Editing an antibody Fv against Sphingobacterium ferredoxin

The target, ferredoxin from Sphingobacterium (possibly one domain of it): MILNANKLVAMKVRQVLIFKSSVKTKDKKNFLMQLVKTHLPQVQDATVDLDDEDAIFRFETEECCVDYLTNFLRSYGIQVDFLDRFVVA

The starting Fv, with VH and VL each numbered sequentially: VH: QVQLQQPGAELVKPGTSMKLSCKASGYTSTTYYAHWVKQRPGQGLEWIGMIYSGNGETKYNENFKSKATLTVDKSSSTAYMQFSSLTSEDSAVYYCVRVYYRRSDSPNSVRYWGQGTTLTVSS VL: DIVLTQSPASLAVSLGQRATISCRASESLEIEGENYLHWYQQKPGQPPKLLIFRGSNLASGIPVRFSGSGSRTDFTLTINPVEADDVATYYCHQYYTMPPTFGSGTKLEIK

Predicted starting complex, target first:
């Protein structure tokens, strides 16, 4: 996804984003990882902890609007709830 | 209620290596960031690094990259910090900090601090 | 690294009065309307204790006489009214940008 020039500076920093997710099975995890690979190429180190009751979904990215990502994943049947973020670079 | 258990004090000689532990007890999630923070007597707080329990990925303060190695044992809910080649400049209190993302009493995340380990490096 | 400049370094306040502590960040700590600046209280021999998270949110179990305000680069911790139990060192802290950093601290005393 390409942001307009006004957002480019704010989205160049690398961030870790952490979500609660509805991903409870290995099949759904594989589907999510494929969505990331296909549609979110700037995302790195994506993980879902299937052992956690909240199925914590954590990844690094240079570009993210939390509301957009939440709605994008919801359109594919994946519920996520934003928990926290921090900048890594 | 989460409680973090650290040894209260450690006395070691210069040039040795050492591993500090931080074990969580109580009702805990398996997914967390474990952070370590240094505080010298009468001085401020200095972040050392963090490790994500979900995949073992680490980030370090540049000042500590050659000094500290972070690991986690997810099954025992224990985080470790290994020192290389201790000097007197390493004498300090070392806090472990756990960040959990399970919603219980907080909207997004909960941070727990250990009581700290007082490390003394003396000849 | 983001530098957090606290002022004053020490502060003496009468019981029942207001204490105000400033923290200025070298870069904005605001992401999508949230400010990633936190306040901690530390008493001798104890770990830091969280008071305020993300600028203005009161941590669980913290009395309402503690409040946080400000945004972007300028933040304030207010203690009103000051009680004897508030004698401590107060730190601002950010983890918006790695490495996480702390302010140099403000010692609060009762005069």

The structures here are computed rather than measured, so every effect on binding is a prediction.

Trial 1. With VH P107L, in CDR-H3, predicted affinity is essentially unchanged from the starting design, which remains the baseline. Neither proline nor leucine keeps a steady contact with the target. Replacing proline frees the backbone, and leucine offers more hydrophobic surface, but with no partner within reach there seems to be little to gain from either property.

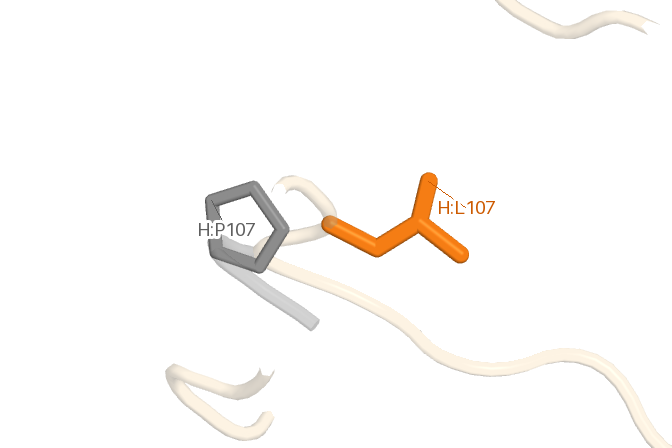
VH P107L, with no target residue near enough to draw, in the close-up colours of gray for the old side chain, orange for the new and blue for the target. The close-ups each come from a single predicted structure, whose polar contacts are dashed; a bond that most other predictions lack is treated as absent in the text.

Trial 2. VH N55H in CDR-H2 and VL Y96I in CDR-L3 together are predicted to bind about as well as the baseline, and neither is kept. VH Asn55 rests against the target's Thr47, a contact histidine does not sustain. VL Tyr96 lies against target Val87 and pairs with it backbone to backbone, whereas isoleucine touches target Arg85 and makes a backbone hydrogen bond to target Gln15. The pose shifts: CDR-H1 loses hydrogen bonds to target Asp49 and Asp52, while VH Glu57 gains a salt bridge with target Arg14. The gains and losses appear to cancel.

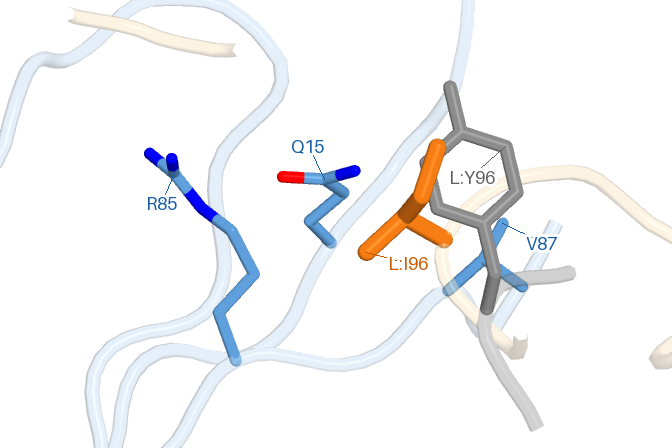
VL Y96I with target Gln15, Arg85 and Val87.

Trial 3. VL Y36R, in CDR-L1, is predicted to stabilize the complex and becomes the baseline. The tyrosine simply leans on the target's Arg85. Arginine forms a salt bridge with the neighbouring Asp84 and a hydrogen bond to the backbone of Arg85. Its long side chain ends in a charged group that can donate several hydrogen bonds, which probably suits a strand offering both a carboxylate and an available backbone oxygen. Elsewhere, VH Asn55 gains a hydrogen bond to the backbone of target Asp45.

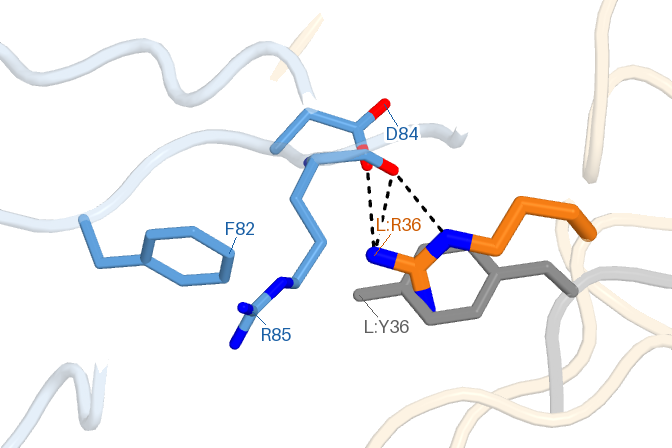
VL Y36R with target Phe82, Asp84 and Arg85.

Trial 4. VL T97K, in CDR-L3, leaves predicted affinity about level and is not carried forward. Threonine and lysine both sit against the target's Val87, lysine presumably using its hydrocarbon stem, and the new charge finds no partner. Elsewhere, VL Arg36 comes close to the like charge of target Arg85, and VH Asn108 loses a hydrogen bond to the backbone of target Leu83. A modest nonpolar contact seems sufficient here.

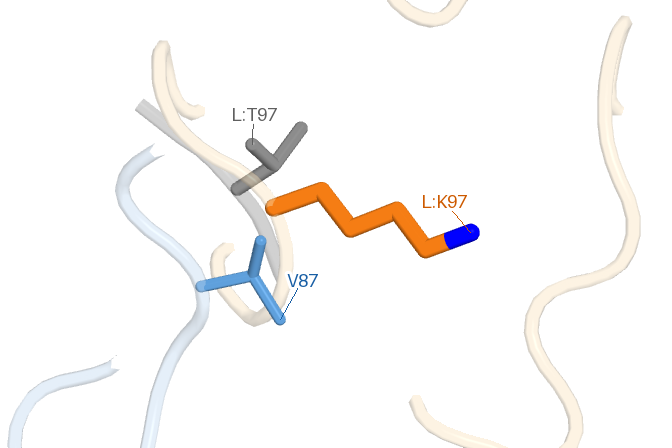
VL T97K with target Val87.

Trial 5. Combining VH R102K in CDR-H3 with VL Y96L in CDR-L3 gives a better predicted binder, and both edits enter the baseline. VH Arg102 has a salt bridge with the target's Glu53, while lysine in this model only grazes target Asp54 and Leu83. VL Leu96 keeps the backbone pairing with target Val87 but gives up tyrosine's side-chain contact. VH Asn108 gains a hydrogen bond to the backbone of target Phe82, and VH Lys59 nears the like charge of target Arg58. These contacts do not readily explain the improvement, and neither edit can be credited alone.

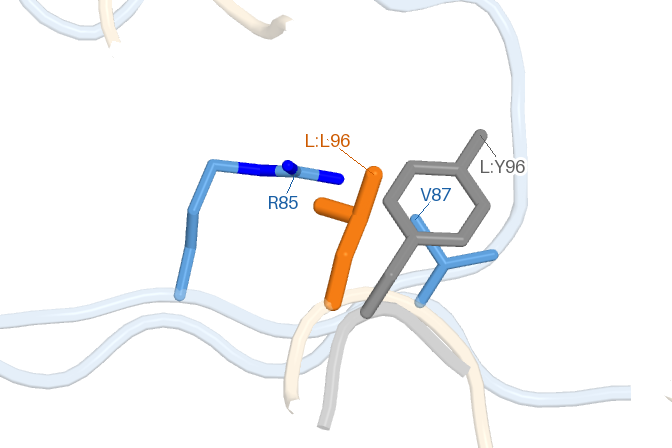
VL Y96L with target Arg85 and Val87.

Trial 6. The pair VH N108Y in CDR-H3 and VL G55A in CDR-L2 is inferior by the score, so the baseline stands. VH Asn108 touches the target's Leu83 and hydrogen-bonds to the backbone of Phe82. Tyrosine lies against both residues but loses that bond, and the bond from VH Asn55 to target Asp45 also goes. VL position 55 has no lasting target contact as glycine or alanine. Trading a small polar group for a bulky ring may be the cost, although an indirect effect of the alanine cannot be excluded.

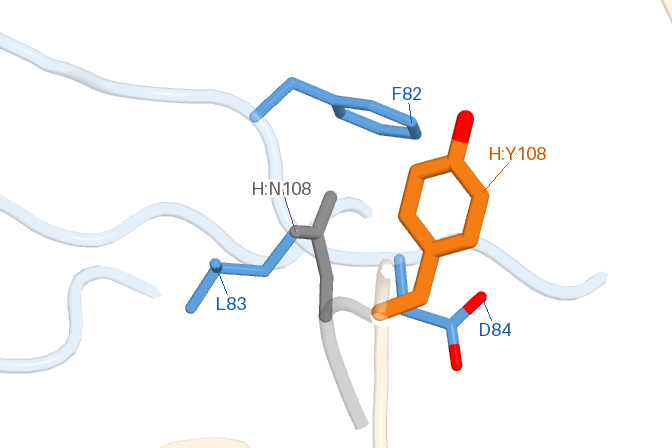
VH N108Y with target Phe82, Leu83 and Asp84.

Trial 7. With VH S29Y and VH Y33H, both in CDR-H1, the design is predicted to bind much worse, and the edits are dropped. In the baseline, VH Ser29 hydrogen-bonds to the target's Asp52, while VH Tyr33 covers target Ile18 and Phe86 and hydrogen-bonds to target Arg58. The variant cannot be placed reliably on the target, so its contacts are unknown. Tyrosine may be too large for the serine's place, or histidine too short and polar for the tyrosine's, but this trial cannot separate the two.

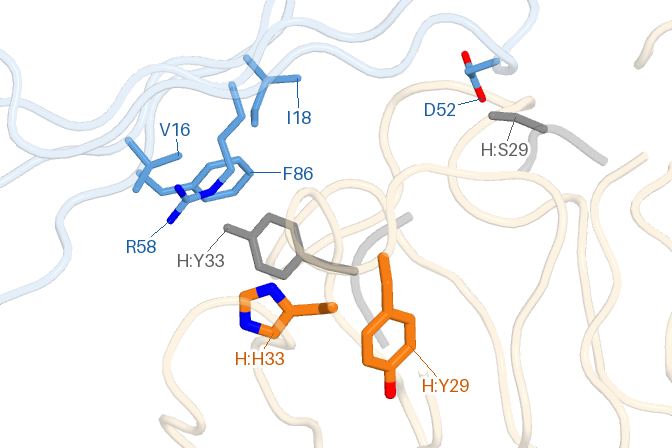
VH Y33H and VH S29Y with target Val16, Ile18, Asp52, Arg58 and Phe86.

Trial 8. VH K59R in CDR-H2 plus VL Y95F in CDR-L3 is roughly equal by the score, and the baseline stays. Arginine does what the lysine does, forming a salt bridge with the target's Glu60, touching Val88 and sitting near the like charge of Arg58. VL Tyr95 only brushes target Asp84 and Phe86, while phenylalanine settles against Phe86. VH Asn55 and VH Asn108 lose their hydrogen bonds to the target backbone. Both edits preserve the essential chemistry, a positive charge and an aromatic ring, which may be why so little changes overall.

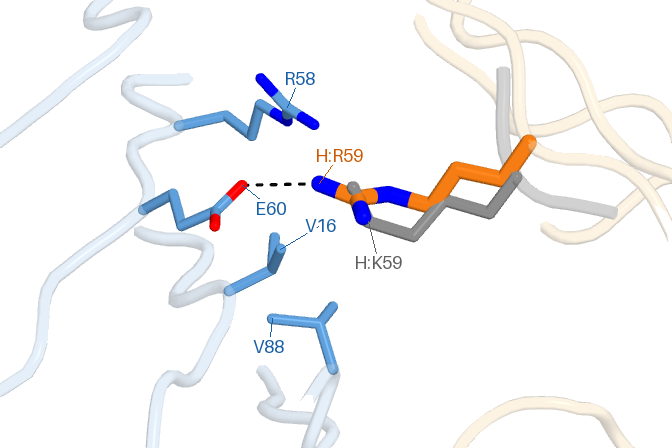
VH K59R with target Val16, Arg58, Glu60 and Val88.

Trial 9. VH Y33V, on its own, is predicted to destabilize the complex severely and is set aside. No dependable binding pose emerges. Tyrosine does two jobs in this CDR-H1 position: its ring meets the target's hydrophobic Ile18 and Phe86, and its hydroxyl can hydrogen-bond to Arg58. Valine is hydrophobic but much shorter, and it has no polar tip. This single edit shows that the position matters to the prediction, and suggests that the histidine could have contributed to the loss in trial 7.

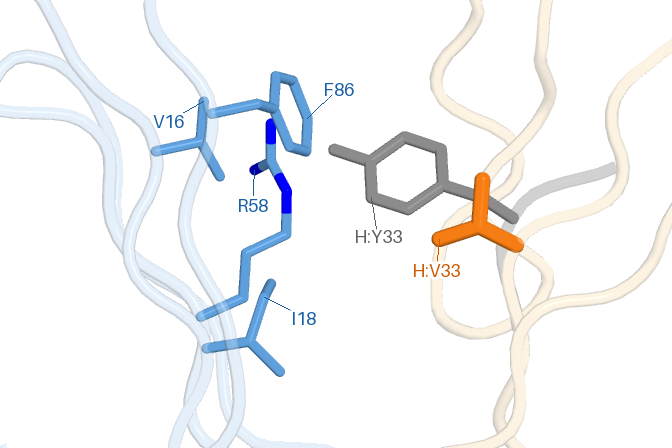
VH Y33V with target Val16, Ile18, Arg58 and Phe86.

Trial 10. For VH K102A, in CDR-H3, predicted affinity is far lower, so lysine stays. The lysine has only glancing contact with the target's Asp54 and Leu83, and alanine retains just the touch on Leu83. VH Arg103 picks up a salt bridge with target Glu53, while VH Asn55 and VH Asn108 lose their bonds to the target backbone. The direct contacts hardly account for so large a drop. Since both arginine and lysine serve here, a plausible inference is that a long, positive side chain is valuable beside the target's acidic loop, which runs from Asp51 to Asp54.

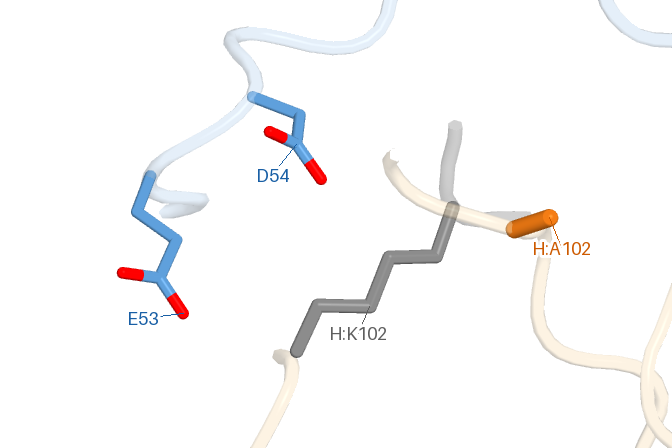
VH K102A with target Glu53 and Asp54.

Trial 11. VH E57D in CDR-H2 together with VH Y101N in CDR-H3 makes a much poorer predicted binder, and neither is retained. In the baseline, VH Glu57 forms a salt bridge with the target's Arg58 despite the nearby like charges of Asp45 and Glu60. VH Tyr101 lies across target Ile18, Leu83 and Asp84. The variant's pose is too uncertain for contacts to be read. Aspartate keeps the charge but shortens its reach, and asparagine removes a broad aromatic surface, so either or both could be responsible.

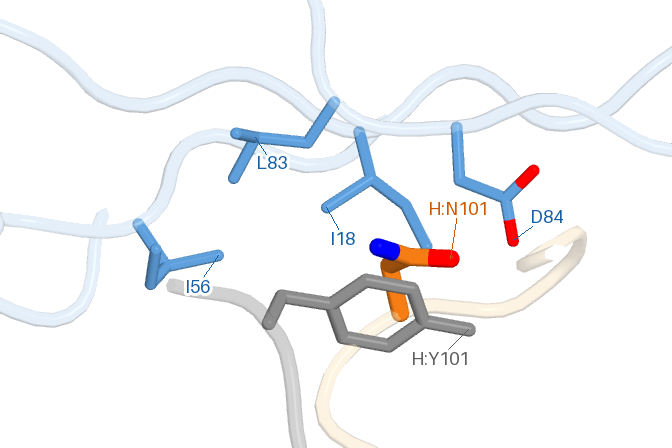
VH Y101N, with the variant laid onto the earlier design's pose, beside target Ile18, Ile56, Leu83 and Asp84.

Trial 12. The CDR-H2 edit VH G54V is superior by the score and joins the baseline. Glycine has no side chain and makes no steady contact, whereas valine rests against the target's Thr47 and Asp49. A compact branched group probably fills unused space along this strand. Nearby, VH Thr30 gains contact with target Asp51, and the framework residue VH Lys74 forms a salt bridge with that same aspartate. The improvement comes despite the loss of the bonds from VH Asn55 and VH Asn108 to the backbones of target Asp45 and Phe82.

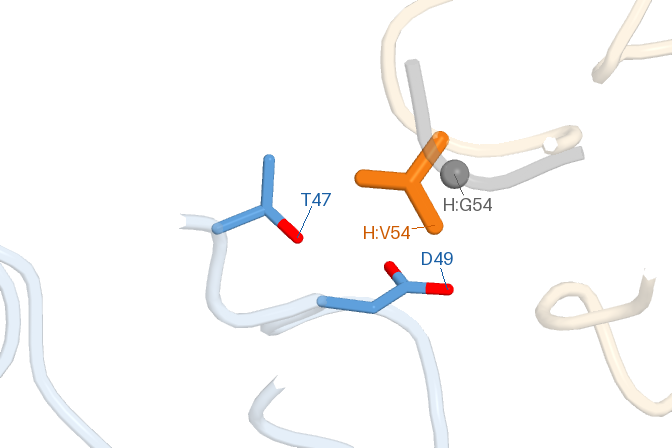
VH G54V with target Thr47 and Asp49.

Trial 13. VH N108S, in CDR-H3, is predicted to bind neither better nor worse, and asparagine remains. In the current baseline, the asparagine touches the target's Leu83 and hydrogen-bonds to its backbone, and serine does the same. VH Lys102, which reaches target Glu53 in this baseline, loses that salt bridge without an evident penalty. Read alongside trial 6, the result suggests that a small hydrogen-bonding residue is enough at VH position 108.

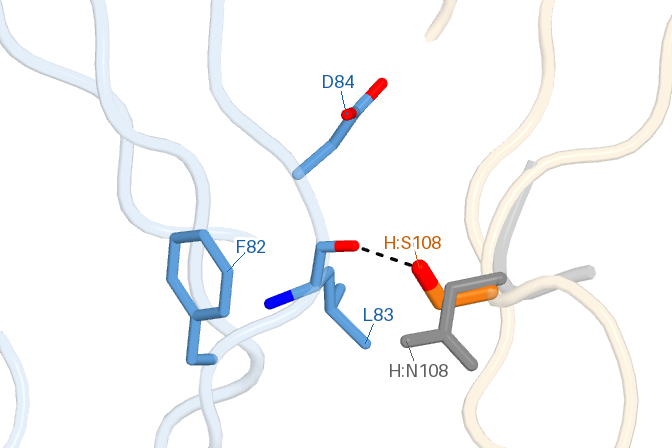
VH N108S with target Phe82, Leu83 and Asp84.

Trial 14. VL R36Y, which restores the original CDR-L1 tyrosine, is far inferior by the score, so arginine stays. Tyrosine lies against the target's Arg85 and hydrogen-bonds to it, but cannot replace the salt bridge with Asp84. The effect spreads: VH Lys59 loses its salt bridge with target Glu60, VH Val54 leaves target Thr47 and VL Thr97 leaves target Val87. New contacts from VH Ser109 and VL Leu96 do not compensate. With trial 3, this favors arginine in two different backgrounds, most likely because of its pairing with target Asp84.

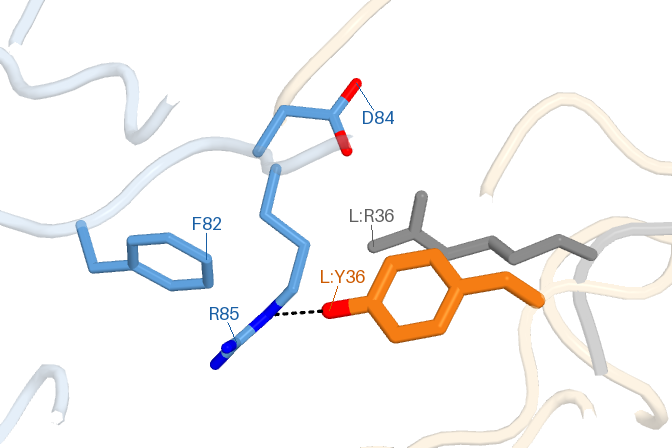
VL R36Y with target Phe82, Asp84 and Arg85.

Trial 15. Predicted affinity is much lower with VH Y101R, in CDR-H3, and the baseline holds. Tyrosine sits against the target's Ile18 and Asp84, whereas arginine touches Leu83 and forms no salt bridge with the nearby aspartate. VH Lys59 and VH Lys102 also lose their salt bridges with target Glu60 and Glu53. The position seems to need a ring that can cover hydrophobic surface, a reading that also fits the asparagine in trial 11. An acidic neighbour alone does not make a good site for arginine.

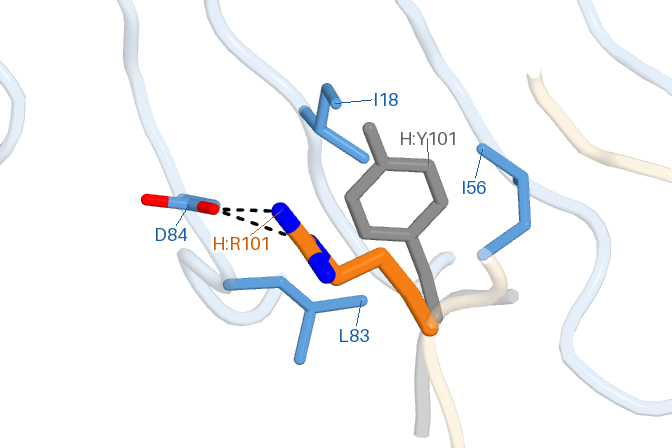
VH Y101R with target Ile18, Ile56, Leu83 and Asp84.

Trial 16. VH T30I in CDR-H1 and VL I31V in CDR-L1 are jointly predicted to bind far worse and are not adopted. VH Thr30 hydrogen-bonds to the target's Asp49 and touches Asp51. Isoleucine contacts both but has no hydroxyl to offer their carboxylates. VL Ile31 lies against target Arg85, which the shorter valine scarcely reaches. The salt bridges from VH Lys74 to target Asp51 and from VH Lys102 to target Glu53 also disappear. Each edit weakens a contact, so the loss cannot be assigned to one.

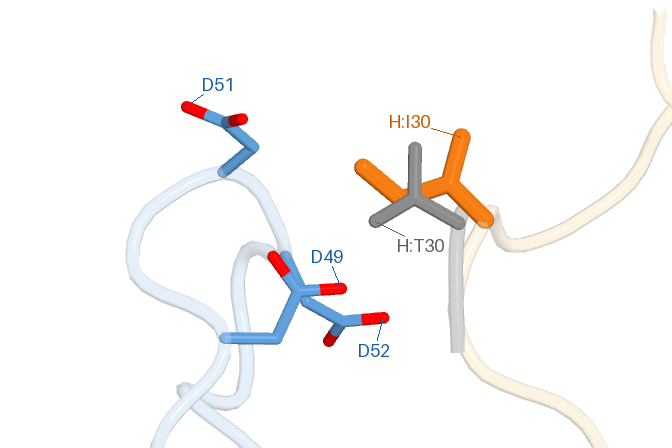
VH T30I with target Asp49, Asp51 and Asp52.

The best design overall is the baseline from trial 12, carrying VH G54V, VH R102K, VL Y36R and VL Y96L. It is predicted to bind far better than the starting design, and its interface is modelled with confidence.

The final sequences: VH: QVQLQQPGAELVKPGTSMKLSCKASGYTSTTYYAHWVKQRPGQGLEWIGMIYSVNGETKYNENFKSKATLTVDKSSSTAYMQFSSLTSEDSAVYYCVRVYYKRSDSPNSVRYWGQGTTLTVSS VL: DIVLTQSPASLAVSLGQRATISCRASESLEIEGENRLHWYQQKPGQPPKLLIFRGSNLASGIPVRFSGSGSRTDFTLTINPVEADDVATYYCHQYLTMPPTFGSGTKLEIK

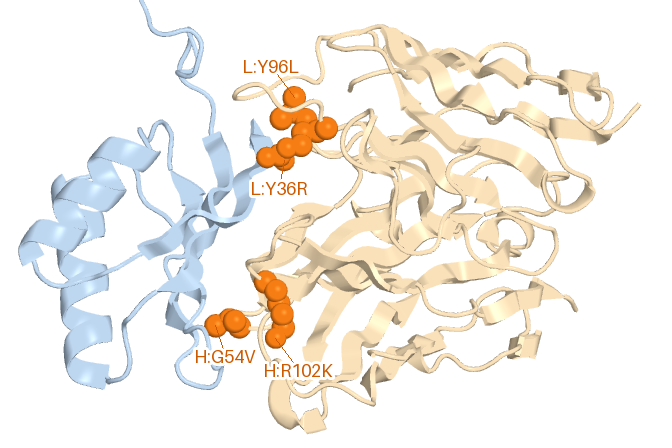
The whole final complex, with the target pale blue, the binder pale orange and the side chains that differ from the start as orange spheres.

For this target, the predictions favor aromatic cover over its hydrophobic strand residues, surrounded by well-placed polar groups. Single edits give the clearest support to tyrosine at VH 33, against target Phe86 and Arg58; tyrosine at VH 101, against target Ile18; arginine at VL 36, paired with target Asp84; a positive side chain at VH 102, near target Glu53; and a compact valine at VH 54, against target Thr47 and Asp49.

Other preferences rest mainly on the modelled contacts. The hydroxyl-bearing VH Ser29, Thr30 and Thr31, together with VH Lys74, suit the target's Asp49, Asp51 and Asp52. VH Glu57 and VL Glu32 complement target Arg58 and Arg85, while lysine or arginine at VH 59 meets target Glu60. VL Leu96 and Met98 pair with the backbone of target Val87, and asparagine or serine at VH 108 bonds to the backbone of target Leu83.

The predictions argue against shrinking VH Tyr33, putting a charge in place of VH Tyr101, or removing the positive charge at VL 36 or VH 102. Less certainly, since these edits came in pairs, they discourage bulky rings at VH 29 and VH 108, a nonpolar residue at VH 30, and shorter side chains at VH 57 and VL 31. Added positive charge appears useful only where it lies beside an acidic target residue and costs no important hydrophobic contact.